Q: The target is an IS1595 family transposase from Hyphomicrobiales, possibly just one domain: MSKSKSPLFSVRDFFTRFPDDDACLNHIMEVRFGMKHPCRKCLNVATFHRLSKVRAFACSHCGDHVHPTAGTVFEDTRTPLQSWFYAIYLLVTTRHGVSGKELQRQLGVTYKTAYRMGMKIRELIGSLQDFDMLQGHVEMDEAYVLSSRHTRSRRGW

The starting design is a 66-residue minibinder: EEEEEEEESPAYRIFKLLLRLLIYFFQVKRLKKIAKKGGDKKAYKMLKKKMKELFKKAAKEIKEEQ

The predicted pose of the binder on its target:
Amino acid sequence: MSKSKSPLFSVRDFFTRFPDDDACLNHIMEVRFGMKHPCRKCLNVATFHRLSKVRAFACSHCGDHVHPTAGTVFEDTRTPLQSWFYAIYLLVTTRHGVSGKELQRQLGVTYKTAYRMGMKIRELIGSLQDFDMLQGHVEMDEAYVLSSRHTRSRRGW
Amino acid sequence: EEEEEEEESPAYRIFKLLLRLLIYFFQVKRLKKIAKKGGDKKAYKMLKKKMKELFKKAAKEIKEEQ
């Protein structure tokens, strides 16, 4: 390697790609379902259109609603989706993790929200680190995830 | 000067992988509980497989960027 490439995922790039919660919601919808997929109700392969008043999409054929955040960590009605996306952005760009106080400060969310976000993110990162150490075969079962959390030793968790 | 192409930064690729993992990881945990109670095992199995593939890809990408 003759020269290293700089990470070019700036804060400006982040907000260009994810300027608001609608952009984040569209991303989640695409990841989970795609904008065009077989509707669970009418069974047609249909395009799903964004609804303006709720965090949902509707089948263009029968109007059945799909809520992309349902069943995910994003199902919290008090936490902006952009805040979750930005927390992951910080994780990628800082390399050392981000404290709950730093999350609160940067995101402008309540302490309780920042704490919950941090705990969920740390749980995911712990599982990823354990997977990397095992080097290949990873059983994504309940015991593996719990051992990640178990290594955190102190108060309150 | 080097390769002239409109491509994603490594940081952005890792961001997308971690975001997908965040979505699927907690979904898999929820679906596992539902499957244990006699719910849809097929949905759990399909999503677990997808997440396992994403874990492998994310670990590889992060390691290559260290």
């Amino acid at each position: 390697m003759s020269k290293s490439k700089s990470p070019l995922f700036s804060v400006r790039d982040f907000f260009t790609r994810f300027p608001d919660d609608d952009a984040c919601l569209n991303h989640i919808m695409e990841v989970r379902f795609g904008m065009k997929h077989p509707c669970r109700k009418c069974l047609n392969v249909a395009t799903f259109h964004r609804l303006s008043k709720v965090r949902a999409f509707a089948c263009s054929h029968c109007g059945d609603h799909v809520h992309p955040t349902a069943g995910t960590v994003f199902e919290d009605t008090r936490t902006p989706l952009q805040s979750w996306f930005y927390a992951i952005y910080l994780l990628v760009t800082t390399r050392h993790g981000v404290s709950g106080k730093e999350l609160q400060r940067q995101l402008g969310v309540t302490y309780k929200t920042a704490y919950r976000m941090g705990m969920k993110i740390r749980e995911l990162i712990g599982s990823l680190q354990d997977f990397d150490m095992l080097q290949g075969h990873v059983e994504m079962d309940e015991a593996y995830v719990l051992s990640s959390r178990h290594t955190r030793s102190r108060r309150g968790w | 000067e080097e390769e002239e192409e409109e491509e994603e930064s490594p940081a952005y690729r890792i961001f997308k992988l971690l975001l997908r993992l965040l979505i699927y990881f907690f979904q898999v945990k929820r679906l596992k509980k539902i499957a244990k109670k006699g719910g849809d095992k097929k949905a759990y199995k399909m999503l677990k497989k997808k997440m396992k593939e994403l874990f492998k890809k994310a670990a590889k990408e992060i390691k290559e960027e260290q």

How does it sit?

A: All structures and binding outcomes here come from computation, not measurement. The binder's first helix lays Phe15, Leu19, Leu22, Ile23, Phe25 and Phe26 along a largely hydrophobic target surface. Its second helix adds Phe55, against target Leu124, Leu128 and Phe131. Each mutant is compared with the reference, the best design so far.

Q: What does p.Leu18Asp + p.Lys29Gly do?

A: In the first helix, Leu18 grazes target Ile88, Leu91 and Val92, while Lys29 forms a salt bridge with target Glu123. The pair is predicted to be strongly deleterious, and no reliable pose emerges. Placing a carboxylate among hydrophobic groups is probably costly, and glycine may loosen the helix.

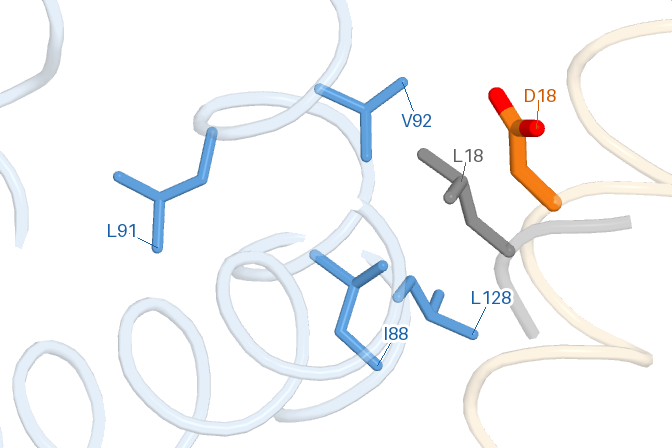
The swap p.Leu18Asp, with the old side chain gray, the new one orange, and target Ile88, Leu91, Val92 and Leu128 blue. Each close-up shows one of several predicted models, with close polar atoms joined by dashes; the text goes by what most predictions agree on, which may be fewer bonds.

Q: And p.Leu19Ile + p.Leu21Ala?

A: Leu19 rests on target His27 and Phe85, and Leu21 on target Leu124. Computed binding goes up, making this the reference. Ile19 meets target Phe85 and Ile88, Ala21 keeps its predecessor's contact, and binder Leu18 settles against target Ile88. Isoleucine's branching may fit better, though trimming position 21 could matter as much.

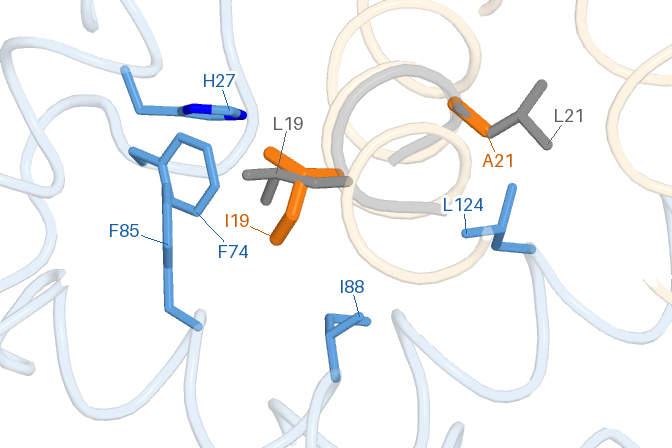
The swaps p.Leu19Ile + p.Leu21Ala, with target His27, Phe85, Ile88 and Leu124.

Q: What about p.Phe15Arg + p.Ile19Ala?

A: Phe15 nestles among target Phe9, Phe14, Phe18, Phe85 and Tyr89, with binder Ile19 alongside. This is expected to hurt badly, and the binder cannot be placed with confidence. A charge likely suits that aromatic pocket poorly, while alanine would leave a gap nearby.

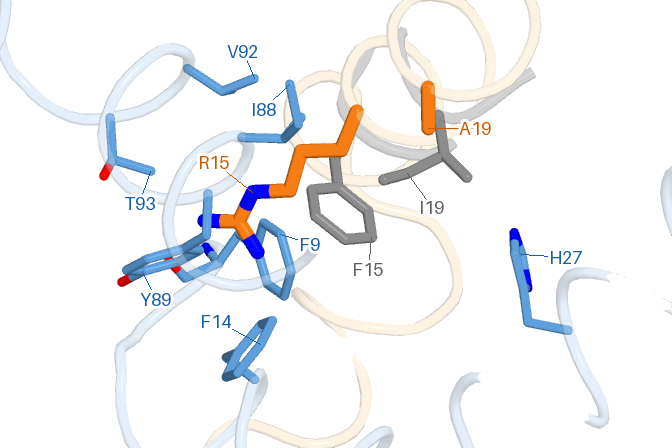
The p.Phe15Arg + p.Ile19Ala mutant overlaid on the reference pose, with target Phe9, Phe14, Ile88 and Tyr89.

Q: How does p.Glu6Tyr + p.Ala11Lys + p.Gln27Ile + p.Lys63Arg fare?

A: Loop residue Glu6 has no lasting partner, Ala11 touches target Phe9, Gln27 touches target Thr72, and Lys63, in the second helix, skims target Asp132. The modelled interface improves, and all four swaps join the reference. Lys11 adds target Val92 and Thr93, Ile27 adds target Arg32, and Arg63 forms a salt bridge with target Asp132 while leaning on His137. Tyr6 stays unengaged. Wider coverage around the core may explain the gain, but no swap is isolated.

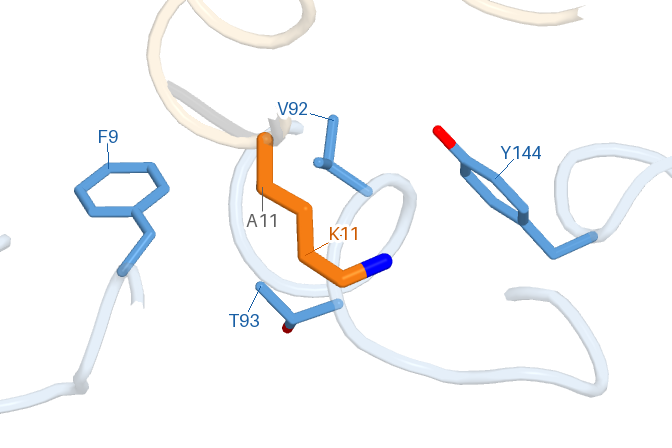
The swap p.Ala11Lys, with target Phe9, Val92 and Thr93.

Q: What follows from p.Tyr12Trp + p.Ile19Leu + p.Ala21Glu + p.Ile23Val?

A: Tyr12 hydrogen-bonds to target Arg17, Ile19 and Ala21 border the hydrophobic core, and Ile23 contacts target Ile28, Val31, Arg32 and Phe74. Computed binding goes down sharply. The binder shifts, Trp12 lacks the hydrogen bond, Leu19 trades target Ile88 for His27, and Val23 retains only target Arg32. Thinner packing may be responsible, along with Glu21's charge beside target leucines.

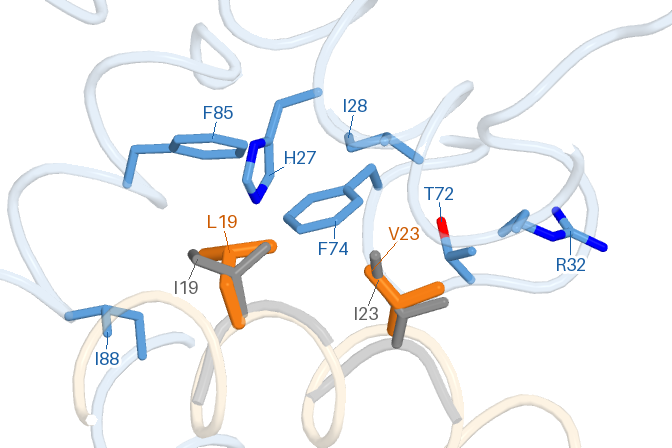
The swaps p.Ile23Val + p.Ile19Leu, with target Ile28, Arg32, Phe74 and Phe85.

Q: And p.Phe15Ala + p.Ala59Arg?

A: Phe15 fills the aromatic pocket, and Ala59, in the second helix, touches target Asp132. The mutant is predicted to be deleterious. Ala15 reaches only target Phe9, while Arg59 takes over binder Arg63's salt bridge to target Asp132. An exchanged bridge probably cannot repay an emptied pocket.

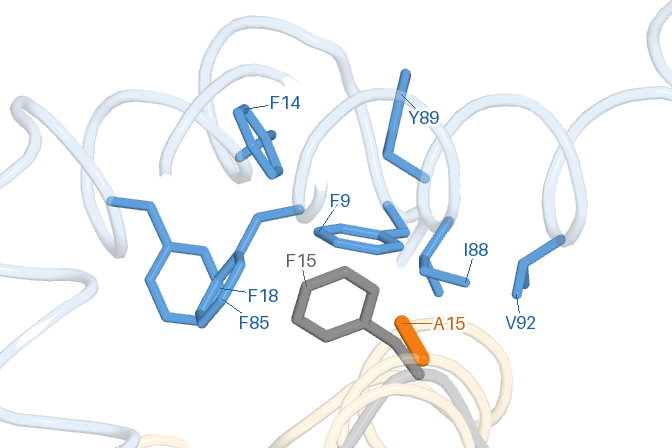
The swap p.Phe15Ala, with target Phe9, Phe14, Phe18, Phe85 and Tyr89.

Q: What happens with p.Ala21Tyr + p.Phe25Tyr + p.Ile27Asn + p.Ile62Phe?

A: Ala21 and Phe25 share target Leu124, Ile27 lies against target Arg32 and Thr72, and Ile62 brushes target Leu128. The modelled interface deteriorates markedly. Tyr25 gains a hydrogen bond to target Ser127, but the pose moves, Asn27 slips to target Gly71, and binder Arg30 loses its salt bridge with target Glu75. The added bulk may displace the helix.

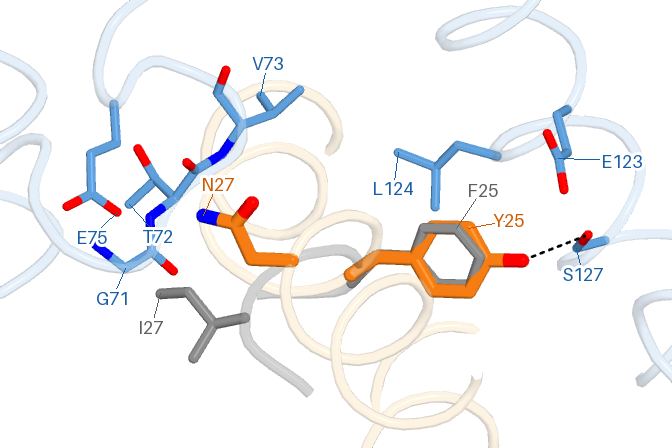
The swaps p.Phe25Tyr + p.Ile27Asn, with target Gly71, Thr72, Leu124 and Ser127.

Q: How about p.Glu7Tyr + p.Ile14Val + p.Leu18Asn + p.Glu65His?

A: Glu7 and Glu65 have no regular partners, Ile14 touches target Val92, and Leu18 touches target Ile88. Computed binding goes far down. Tyr7 finds target Lys3 and Ser4, and Val14 keeps its partner, but the binder moves and Asn18 makes only glancing contact. As with aspartate, a polar group at position 18 seems ill suited to its hydrophobic neighbours.

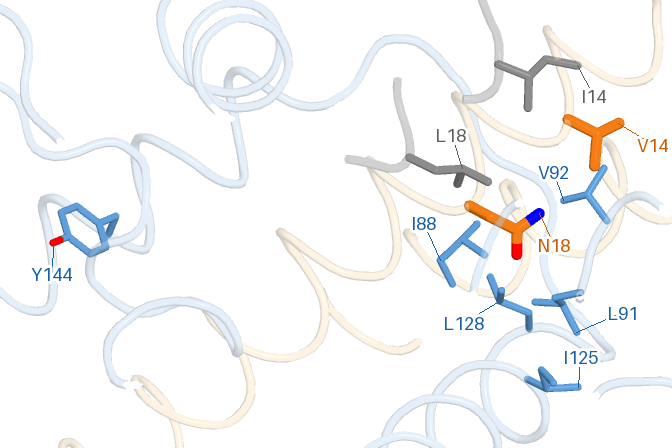
The swaps p.Leu18Asn + p.Ile14Val, with target Ile88, Leu91 and Val92.

Q: What does p.Tyr12Phe + p.Phe26Gly change?

A: Tyr12 contacts target Phe9 and Arg17, while Phe26 covers target Val73, Lys120 and Glu123. These swaps are expected to hurt considerably. Phe12 adds target Phe18 but lacks the hydroxyl that bonds to target Arg17, and Gly26 leaves its patch bare. Either loss could contribute, as could glycine's flexibility.

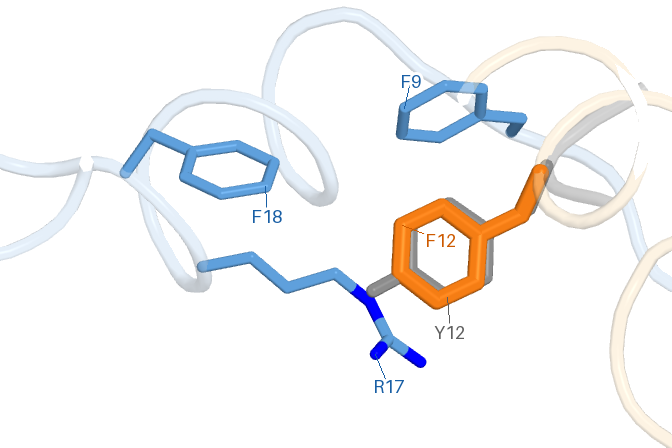
The swap p.Tyr12Phe, with target Phe9, Arg17 and Phe18.

Q: And p.Ser9Val + p.Lys16Ala + p.Ile19Ala + p.Ala21Leu?

A: Loop residue Ser9 hydrogen-bonds to the target's Pro7 backbone, while Lys16, Ile19 and Ala21 touch target His27, Phe85 and Leu124, respectively. The set is predicted to be severely deleterious. With no dependable pose, contacts cannot explain why. Since the starting design accommodates Leu21, suspicion falls more on the other swaps.

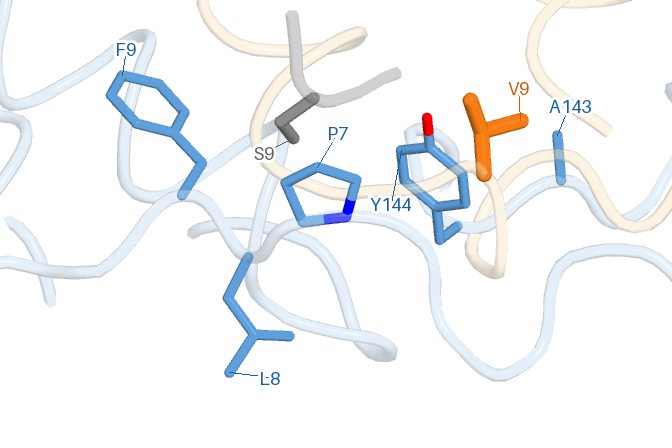
The swap p.Ser9Val overlaid on the reference pose, with target Pro7, Leu8 and Phe9.

Q: What comes of p.Ser9Met + p.Arg63Thr?

A: Ser9 holds that backbone hydrogen bond, and Arg63 pairs with target Asp132. Computed binding goes down. Met9 spreads over target Pro7, Leu8, Phe9 and Asp13 without the bond, and Thr63 scarcely reaches target Asp132. Extra surface contact apparently fails to replace the polar links.

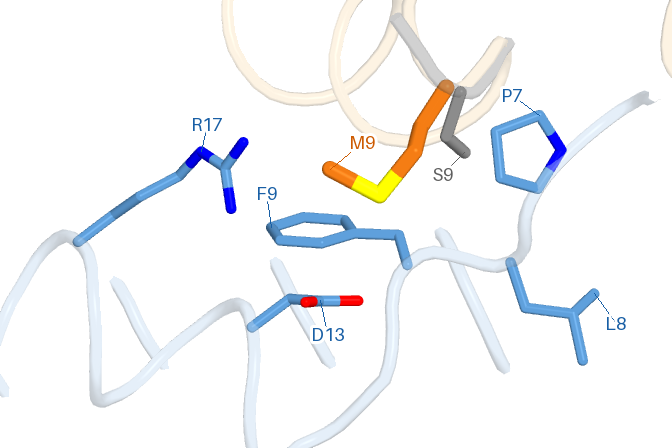
The swap p.Ser9Met, with target Pro7, Leu8, Phe9 and Asp13.

Q: How does p.Lys16His + p.Arg20Met + p.Phe25Val + p.Phe26Asn compare?

A: Lys16 touches target His27, Arg20 touches target Val31, and both phenylalanines lie against the target helix around Glu123. The modelled interface deteriorates greatly. In a shifted pose, His16 hydrogen-bonds to target His27 and Met20 keeps its partner, but Val25 retains only target Leu124 and Asn26 hardly engages. Removing both rings is the likeliest cause.

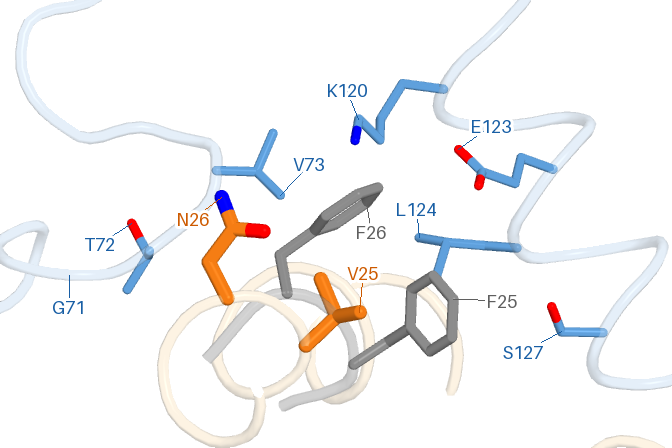
The swaps p.Phe26Asn + p.Phe25Val, with target Val73, Lys120, Glu123 and Leu124.

Q: What about p.Ser9Ala + p.Phe26Ala?

A: Ser9 bonds to target Pro7, and Phe26 spans target Val73, Lys120 and Glu123. Computed binding goes down steeply. Ala9 loses contact, and Ala26 touches only target Thr72. Alanine favors helices, so lost contacts seem a better explanation here than flexibility.

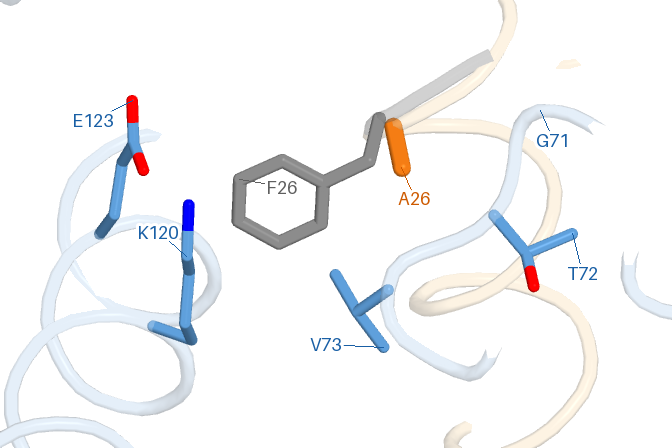
The swap p.Phe26Ala, with target Thr72, Val73, Lys120 and Glu123.

Q: And p.Lys11Arg + p.Tyr24Gln + p.Phe26Leu + p.Arg63Gly?

A: Lys11 lies across target Phe9, Val92 and Thr93, and Tyr24 hydrogen-bonds to the target's Val31 backbone. Phe26 covers target Val73, and Arg63 pairs with target Asp132. Together the swaps are expected to hurt severely, and no convincing pose remains. Several anchors are probably weakened at once, so Leu26 cannot be judged alone.

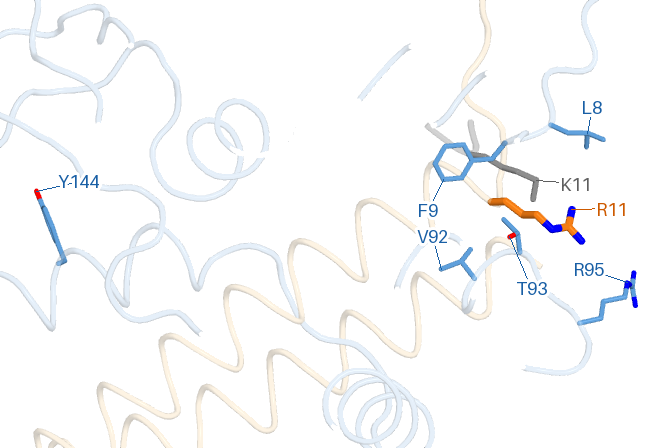
The swap p.Lys11Arg, with target Phe9, Val92 and Thr93.

Q: What does p.Ser9Tyr + p.Arg20Phe + p.Tyr24Trp + p.Lys56Met do?

A: Ser9 engages target Pro7, Arg20 and Tyr24 share target Val31, and Lys56 rests on target Phe131. This mutant is predicted to be highly deleterious. The binder repositions, with Phe20 on target Val31 and Trp24 on target Arg32, while Tyr9 and Met56 lack stable partners. Both hydrogen bonds to the target backbone vanish, perhaps because the larger rings cannot reproduce their geometry.

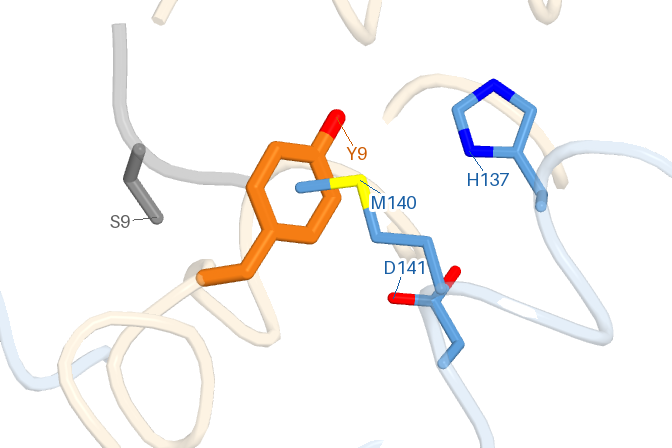
The swap p.Ser9Tyr, with the reference binder overlaid on the mutant's pose, and target His137, Met140 and Asp141.

Q: How about p.Lys11Met + p.Tyr12Trp + p.Ala59Lys + p.Arg63His?

A: Lys11 and Tyr12 share target Phe9, while Ala59 and Arg63 share target Asp132. The modelled interface deteriorates substantially. Met11 loses target Thr93, Trp12 gains packing and a hydrogen bond to the target's Leu8 backbone, and Lys59 assumes the salt bridge as His63 disengages. The pose shifts, but these contacts do not readily explain so large a drop.

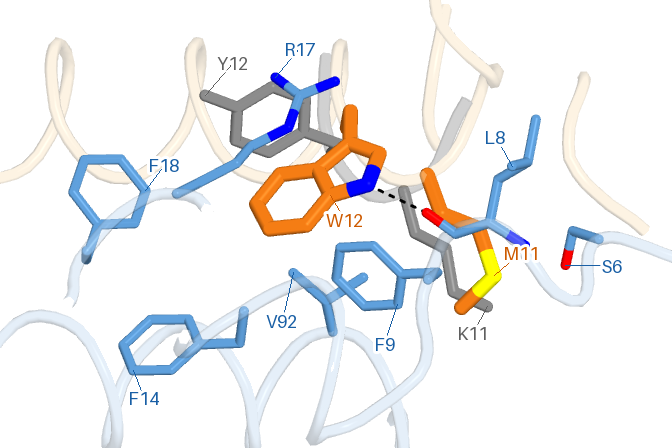
The swaps p.Tyr12Trp + p.Lys11Met, with target Leu8, Phe9, Arg17 and Val92.

Q: Which design is best overall?

A: It carries p.Glu6Tyr + p.Ala11Lys + p.Leu19Ile + p.Leu21Ala + p.Gln27Ile + p.Lys63Arg. Its predicted binding is far better than the starting design's, with a confidently modelled interface. Its sequence is: EEEEEYEESPKYRIFKLLIRALIYFFIVKRLKKIAKKGGDKKAYKMLKKKMKELFKKAAKEIREEQ

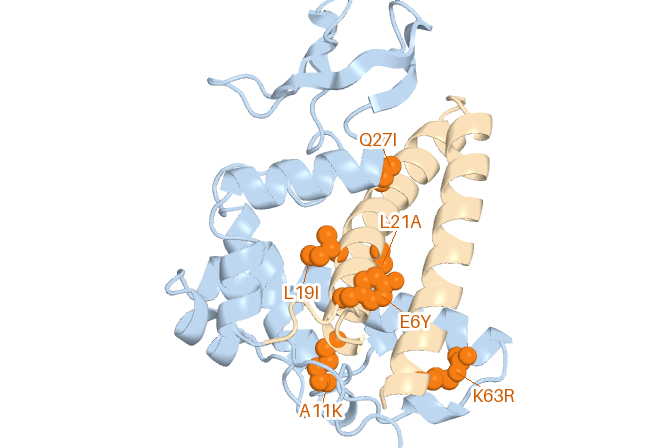
The whole complex, with the target pale blue, the binder pale orange, and side chains that differ from the start as orange spheres.

Q: What does this target want from a binder?

A: The predictions favor a continuous hydrophobic helix face: Phe15 in the aromatic pocket, aliphatic side chains at 18, 19, 22 and 23, and Phe25 and Phe26 against the target helix around Glu123, supported by binder Phe55. Around that core, they favor hydrogen bonds from binder Ser9, Tyr12 and Tyr24, and positive charges at 29, 30 and 63 facing target Glu123, Glu75 and Asp132. Because the swaps come in groups, individual roles remain inferences. The predictions argue against shrinking the core side chains, making them polar, or adding bulk at the expense of the surrounding polar links.